An arginine, set between a glycine and a lysine, marks this site on the ribonuclease P protein component from an unclassified Candidatus Latescibacteria bacterium. Around it lie helices rich in basic side chains and strands bearing hydrophobic ones.

The target sequence is: MKGTLRSQRDIRRVLSEGNRKRGKTLDIRYRRAEQVRMAILVGRKHGNAVRRNRIKRRLREVWRKKRPYLSGTWEVLILPQRTARNGSVSQWDEELSDLLKSAGLMERNMVLRSP

The starting design, a 94-residue minibinder, is: SPEDFDEYEIEIVLAIIKKYLEENGLSEEVKEMIKEWLAAANKYEAEVAAALKENPEEQDKIAYGLLKEAKEIVKELVKEYAAGGGKAAAKKKQ

Co-folded model of the target and the binder:
Amino acid sequence: MKGTLRSQRDIRRVLSEGNRKRGKTLDIRYRRAEQVRMAILVGRKHGNAVRRNRIKRRLREVWRKKRPYLSGTWEVLILPQRTARNGSVSQWDEELSDLLKSAGLMERNMVLRSP
Amino acid sequence: SPEDFDEYEIEIVLAIIKKYLEENGLSEEVKEMIKEWLAAANKYEAEVAAALKENPEEQDKIAYGLLKEAKEIVKELVKEYAAGGGKAAAKKKQ
């Protein structure tokens, strides 16, 4: 998929060198980069492959709505915690917005109406 | 246990192991903690290796690599403290 962080090297770099913000049910790691890429890392504690892929698909939908509002170019990892049992797109949408804003990834390009 | 193993928090576990070694050396308690972790890591590695043969996914490759690196770090730490890096062993060498 376009905008997917696929390289093992790049994913490991974000995990080891990236910044971290942790919410109630989502954890993000992020790092400045040359283009916007994202991956969703769902650990095996979340169940079998079918269950993990379902979580990935729903979080991709949430990310798709946020992607146009990112300020700058970042590599982002989204890691659902065990408490992410609520599969609600609206819950994850709100939490991911808060995390991205707290990390400084959303507000930099979206302040267009400021003097 | 392997079902409790979190492959994306391995660096946290490594920091705990390092702190225990610095504080206690290679005591029997630390040896047992390391043995238990290595047993869980080995079981998880076998599960991931089997999964990779059935359906190779990038996230499983990443987890496998992180795990192998962590195991090597733990083994090198044990070797270092057994060879005289620990307090009791270092005193005997002096």
């Amino acid at each position: 998929m376009k905008g997917t962080l696929r390289s093992q090297r790049d994913i490991r770099r974000v995990l080891s060198e990236g910044n971290r913000k942790r919410g109630k049910t989502l954890d993000i790691r992020y790092r400045r980069a040359e283009q916007v890429r994202m991956a969703i890392l769902v650990g095996r504690k979340h169940g079998n492959a079918v269950r993990r892929n379902r979580i990935k698909r729903r979080l991709r939908e949430v990310w798709r709505k946020k992607r146009p509002y990112l300020s700058g170019t970042w590599e982002v990892l989204i890691l659902p915690q065990r408490t992410a049992r609520n599969g609600s797109v609206s819950q994850w949408d709100e939490e991911l917005s808060d995390l991205l804003k707290s990390a400084g990834l959303m507000e930099r390009n979206m302040v267009l109406r400021s003097p | 246990s392997p079902e409790d193993f979190d492959e994306y928090e391995i660096e946290i576990v490594l920091a705990i192991i390092k702190k225990y070694l610095e504080e206690n050396g290679l005591s029997e308690e630390v040896k047992e903690m390391i043995k238990e972790w290595l047993a869980a890591a080995n079981k998880y590695e076998a599960e991931v290796a089997a999964a990779l043969k059935e359906n190779p996914e990038e996230q499983d490759k990443i987890a496998y690599g992180l795990l192998k690196e962590a195991k090597e770090i733990v083994k090198e730490l044990v070797k270092e403290y057994a060879a005289g890096g620990g307090k009791a062993a270092a005193k005997k060498k002096q």

All structures and shifts in binding described here are computed, and none is measured. Changes are always to the binder, and the partners they contact belong to the target.

The first design changes Glu9 to Asp in helix 1 and Asp60 to Glu in helix 3, where the original residues form salt bridges with the target's Arg22 and Arg44, respectively. Introducing the pair brings a predicted decline in binding. The variant cannot be placed reliably. Both charges are conserved, so side-chain length may matter at one position or both.

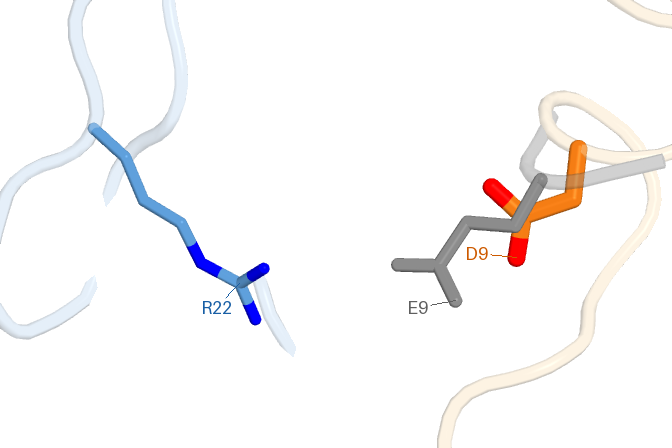
Glu9 to Asp beside the target's Arg22, with the old side chain gray, the new one orange and target residues blue. Only one of the repeated predictions is pictured each time, with dashes for its possible hydrogen bonds; the description keeps to bonds found in a majority of the models.

The next design changes Gln59 to Arg and Ile62 to Ser in helix 3. Gln59 hydrogen-bonds to Lys56 and the backbone of Ile40 and Val42, and touches Leu41; Ile62 rests against Gln8 and Ile11. Against the best design so far, the variant is at a predicted disadvantage. Its placement is uncertain, but added positive charge and lost hydrophobic bulk could each be responsible.

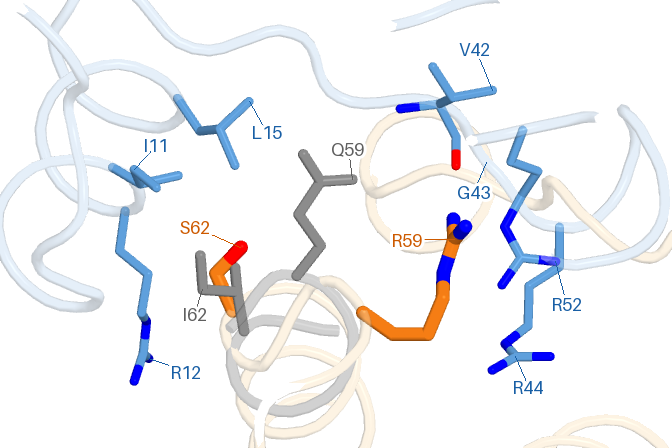
Gln59 to Arg and Ile62 to Ser, overlaid on the earlier pose near the target's Ile11, Val42 and Arg44.

Changing Gln59 to Leu and Ile62 to Tyr revisits those contacts, together with Asp6 to Ser at a loop residue paired with Lys45. The mutant's predicted binding is diminished. No dependable pose emerges, though the loss of the charge and the amide offers a plausible explanation.

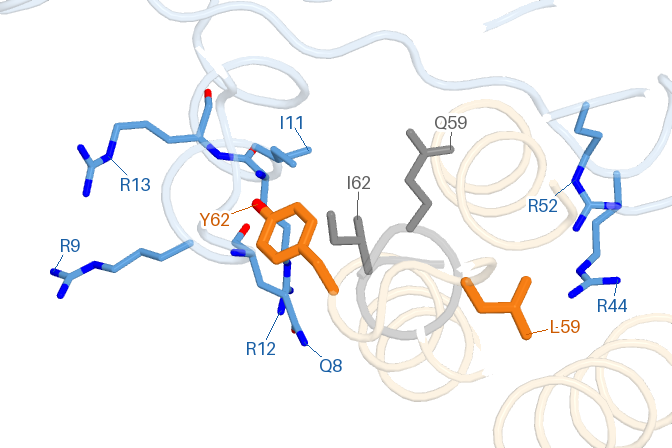
Ile62 to Tyr and Gln59 to Leu, overlaid on the earlier pose near the target's Gln8, Ile11 and Arg44.

Another design changes Tyr8 to Phe and Glu69 to Asp. Tyr8, in helix 1, lies against Leu41, Gly43 and Leu79, while Glu69, in helix 3, pairs with Arg12. In silico, affinity improves over the best design so far, and both changes are carried forward. Phe8 keeps the ring's contacts and adds a backbone hydrogen bond to Arg29; Asp69 keeps the salt bridge. The nonpolar patch may prefer a ring without a hydroxyl, although neither change is tested alone.

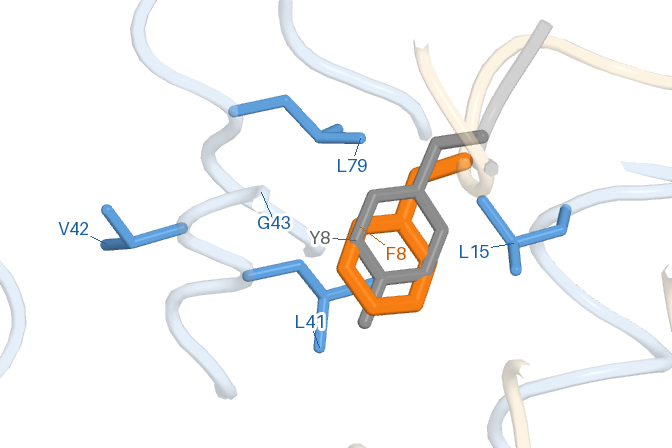
Tyr8 to Phe beside the target's Leu41, Gly43 and Leu79.

Asp4 to Gln and Asp60 to Glu alter residues that form salt bridges with Arg82 and Arg44, respectively. With these changes, the binder ends up binding far worse in the prediction. Its position is unresolved. Glu60 has now appeared in two weaker designs, but always with another change.

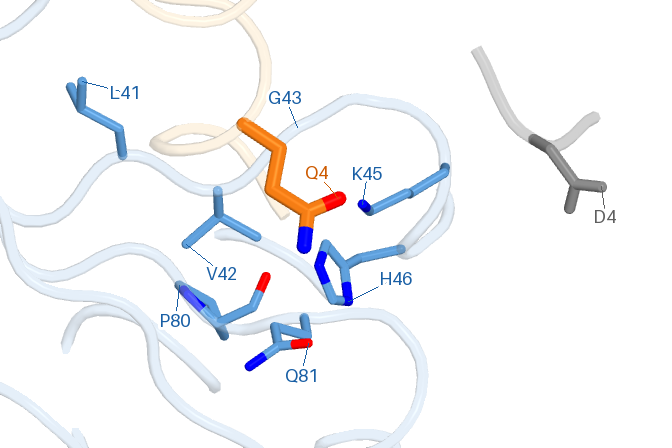
Asp4 to Gln, overlaid on the earlier pose near the target's Lys45, His46 and Gln81.

Val48, in helix 2, only grazes the target's Arg44. Introducing Val48 to Ser gives a decline in computed binding. Serine is just as marginal a contact, and the binder's Glu9 loses its bridge to Arg22. The local contacts do not explain the decline.

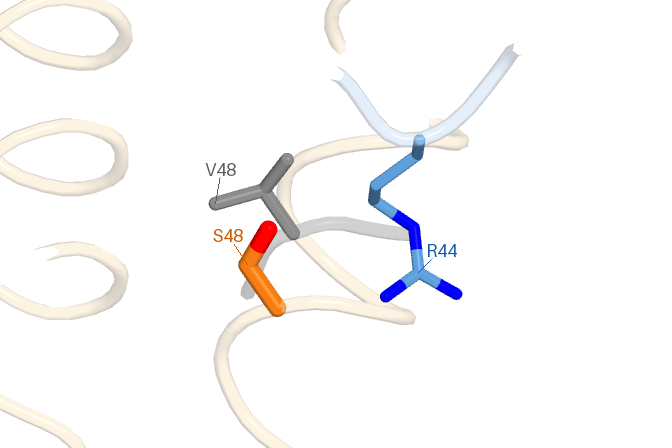
Val48 to Ser beside the target's Arg44.

Ala51 to Leu enlarges a helix 2 residue that brushes Arg44, while Gln59 to Thr shortens one that reaches Leu41 and Lys56. Compared with the best design so far, the variant loses on predicted binding. The binder shifts: Leu51 meets Arg54, Thr59 hydrogen-bonds to Arg57, and contacts with Leu79 and Arg22 disappear. The new contacts apparently do not compensate.

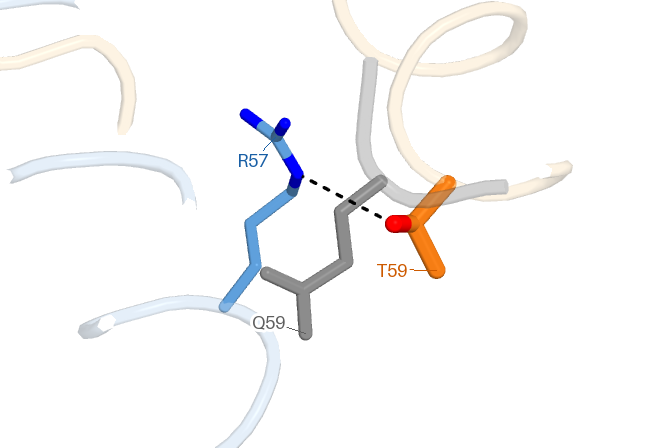
Gln59 to Thr beside the target's Arg57, with the old binder overlaid on the new pose.

The following design combines Glu11 to Trp in helix 1 with Tyr44 to Gln and Val48 to Ser in helix 2. Glu11 touches Ser16, Tyr44 now has no stable partner, and Val48 skims the target's Arg44. This mutant's predicted binding is greatly enhanced, and all three changes are kept. Trp11 spreads across Arg12, Leu15 and Ser16, plausibly burying more surface. Gln44 and Ser48 hydrogen-bond to Arg44, which also gains a salt bridge from the binder's Glu7, while Glu9 switches to Lys45. Since Ser48 alone was unfavorable, either its effect depends on context or the other changes outweigh it.

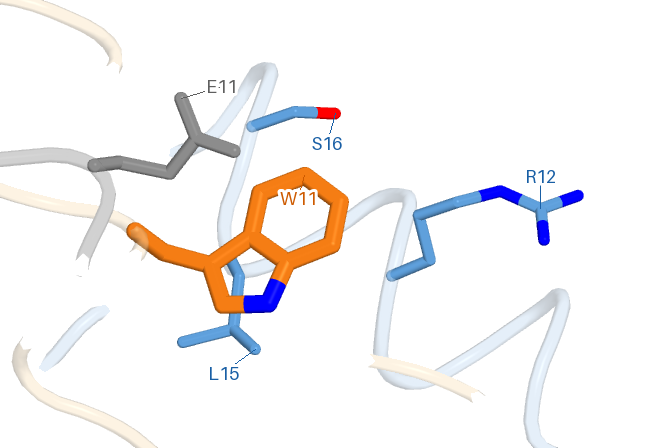
Glu11 to Trp beside the target's Arg12, Leu15 and Ser16.

Gln44 to Met replaces a binder residue hydrogen-bonded to the target's Arg44. In silico, affinity is on par with the best design so far, which retains Gln44. Methionine finds no lasting partner, but the binder's Asp4 and Asp6 gain contacts with Lys45 and Gly43. The glutamine's bonds seem dispensable, or else are offset by these gains.

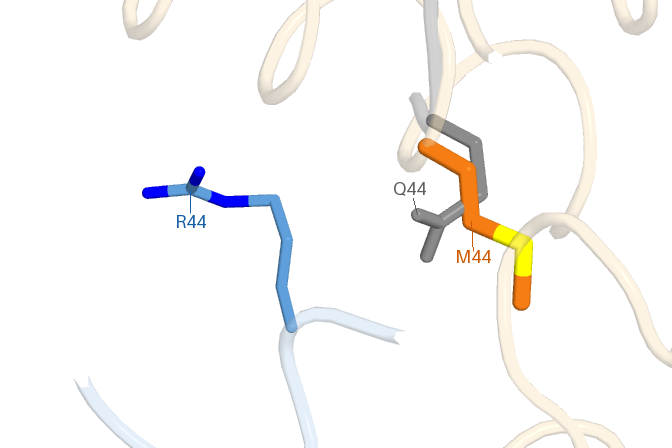
Gln44 to Met beside the target's Arg44.

Trp11 covers the target's Arg12, Leu15 and Ser16. As for Trp11 to Lys, the binder is predicted to bind far worse. It adopts a different pose, in which lysine makes no steady contact. This suggests that the broad indole anchors helix 1, and that a positive charge near Arg12 is a poor substitute.

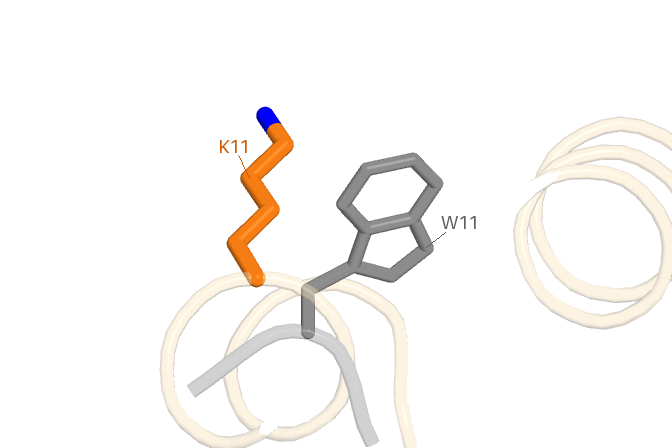
Trp11 to Lys, with the old binder overlaid on the new pose and no target residue close enough to draw.

Ile62 now contacts the target's Ile11. Introducing Ile62 to Leu yields a predicted improvement in binding, and the change is carried forward. Leu62 reaches both Gln8 and Ile11, while the binder's Gln59 settles against Lys56 and its Ile12 moves from Arg29 to Arg20. Branching farther from the backbone probably fits this surface better, and leucine also favors helices.

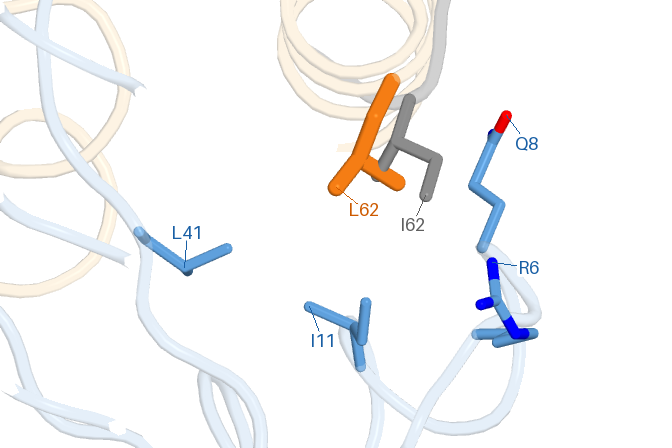
Ile62 to Leu beside the target's Gln8, Ile11 and Leu41.

Asp6 to Phe, Glu7 to Asp and Gln44 to Ile come next. Asp6 pairs with Lys45, Glu7 lies along Gly43 and pairs with Arg44, and Gln44 hydrogen-bonds to that arginine. Here the best design so far holds a large predicted advantage. Phe6 touches Lys45, His46, Gln81 and Arg82, Asp7 keeps its backbone contact with Arg44, and Ile44 is disengaged. However, the salt bridges from binder positions 6, 7, 9 and 47 vanish, probably costing more than the ring supplies.

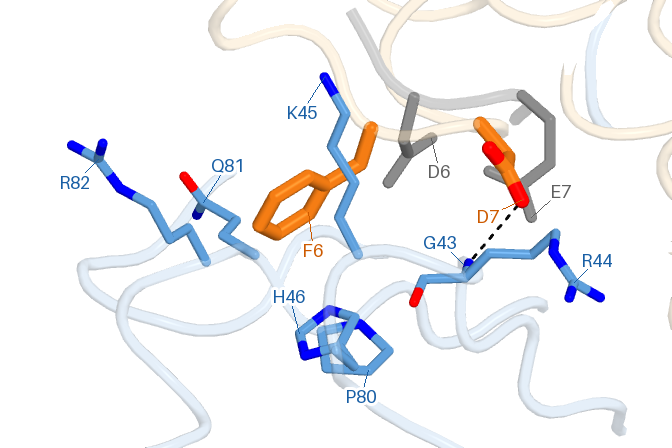
Asp6 to Phe and Glu7 to Asp beside the target's Arg44, Lys45 and His46.

Gly65 to Ser adds a side chain where the backbone of helix 3 hydrogen-bonds to the target's Gln8. The mutant's computed binding is sharply diminished. The bond is lost and serine makes only glancing contact, suggesting that this close approach leaves little room for a side chain.

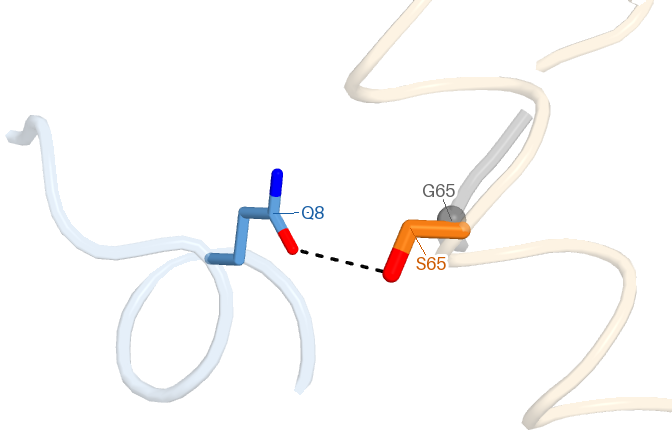
Gly65 to Ser beside the target's Gln8.

Gln59 to Glu and Leu62 to Met alter the residues that engage the Ile40 and Val42 backbone and the Gln8 and Ile11 surface, respectively. In silico, affinity falls far below that of the best design so far. No reliable pose is found. Glutamate lacks glutamine's hydrogen-bond donor, which may matter, but methionine could also contribute.

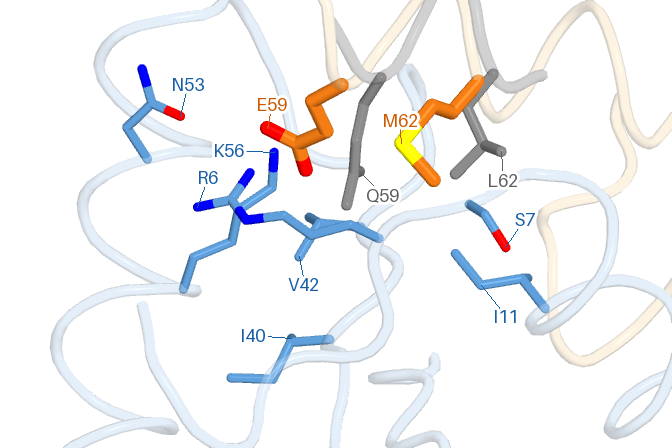
Gln59 to Glu and Leu62 to Met, overlaid on the earlier pose near the target's Ile11, Ile40 and Val42.

Phe8 rests on the target's Leu41, Val42 and Gly43. With Phe8 to Glu, the binder ends up with much weaker predicted binding. Glu8 bonds to the Gly43 backbone, pairs with Lys45 and touches Leu79, while the binder's Glu9 loses Lys45 and its Trp11 loses Arg12. Even on this basic target, an acid seems unable to replace a ring over a hydrophobic patch.

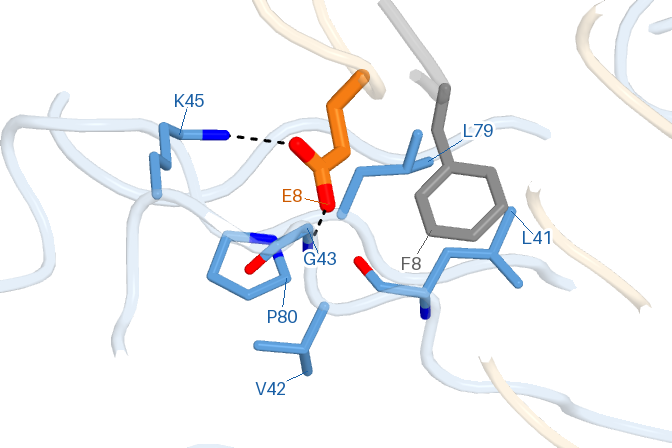
Phe8 to Glu beside the target's Leu41, Gly43, Lys45 and Leu79.

Asp60 pairs with Arg44 and Arg52, and Leu66 nestles among Gln8, Ile11, Arg12 and Leu15. Introducing Asp60 to Met and Leu66 to Ile produces a steep predicted decline in binding. The complex is poorly defined, so lost charge and altered branching remain competing explanations.

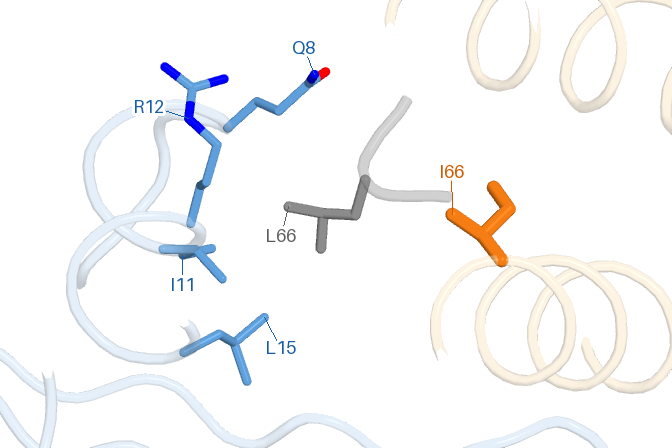
Leu66 to Ile, overlaid on the earlier pose near the target's Gln8, Ile11, Arg12 and Leu15.

Glu7 to Trp and Glu57 to Asp change loop residues that contact Gly43 and Arg44 in the first case and Ala49 in the second. The predicted advantage lies heavily with the best design so far. Trp7 leans on Leu41, Asp57 scarcely reaches Arg52, and the binder's Leu66 loses Leu15. Giving up Glu7's hold on Arg44 is a likely cost, though it is not isolated.

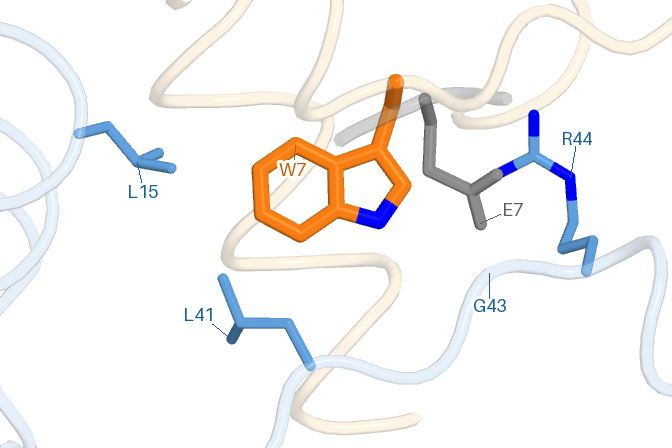
Glu7 to Trp beside the target's Leu41, Gly43 and Arg44.

Asp6 to Glu, Glu7 to Lys and Glu47 to Tyr alter the acid paired with Lys45 and those paired with Arg44. This mutant's predicted binding is greatly diminished. Its placement is uncertain, but removing negative charge and adding a lysine would be expected to disfavor this basic patch.

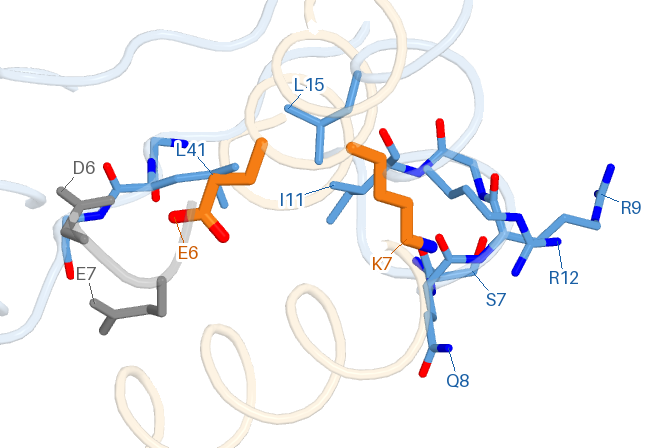
Asp6 to Glu and Glu7 to Lys, overlaid on the earlier pose near the target's Arg12, Leu15 and Leu41.

The best design overall carries Tyr8 to Phe, Glu11 to Trp, Tyr44 to Gln, Val48 to Ser, Ile62 to Leu and Glu69 to Asp. It is predicted to bind far better than the start, through a confidently modelled interface.

Its sequence is: SPEDFDEFEIWIVLAIIKKYLEENGLSEEVKEMIKEWLAAANKQEAESAAALKENPEEQDKLAYGLLKDAKEIVKELVKEYAAGGGKAAAKKKQ

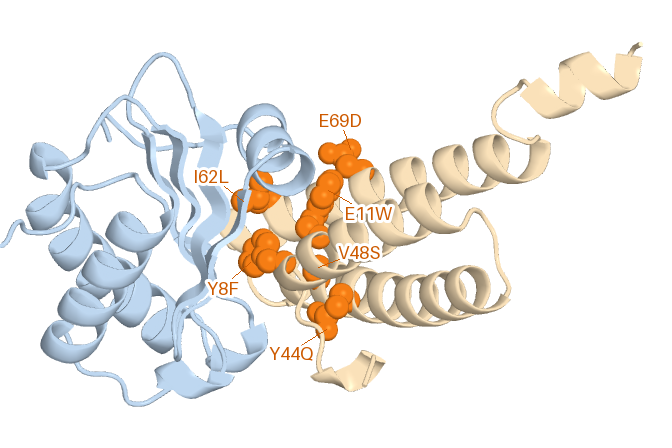
The final complex, with the target pale blue, the binder pale orange and side chains that differ from the start as orange spheres.

The predictions favor a binder that combines hydrophobic anchors with well-placed acids. Phe8 covers the target's Leu41 to Gly43, Trp11 covers Arg12, Leu15 and Ser16, and Leu62 and Leu66 lie against the helix bearing Ile11, with Gly65 allowing close approach to Gln8. Among the binder's acids, Glu7, Glu47 and Asp60 surround the target's Arg44, Asp6 and Glu9 meet Lys45, and Asp69 meets Arg12. Gln59 supplies an amide for the backbone of Ile40 and Val42, whereas binder position 44 tolerates methionine.

The clearest things to avoid are a charged replacement for Phe8 or Trp11 and even a small side chain such as serine at position 65. Replacing Gln59, or removing or resizing the acids around the target's Arg44, is also disfavored, though less certainly, since those changes always come with others.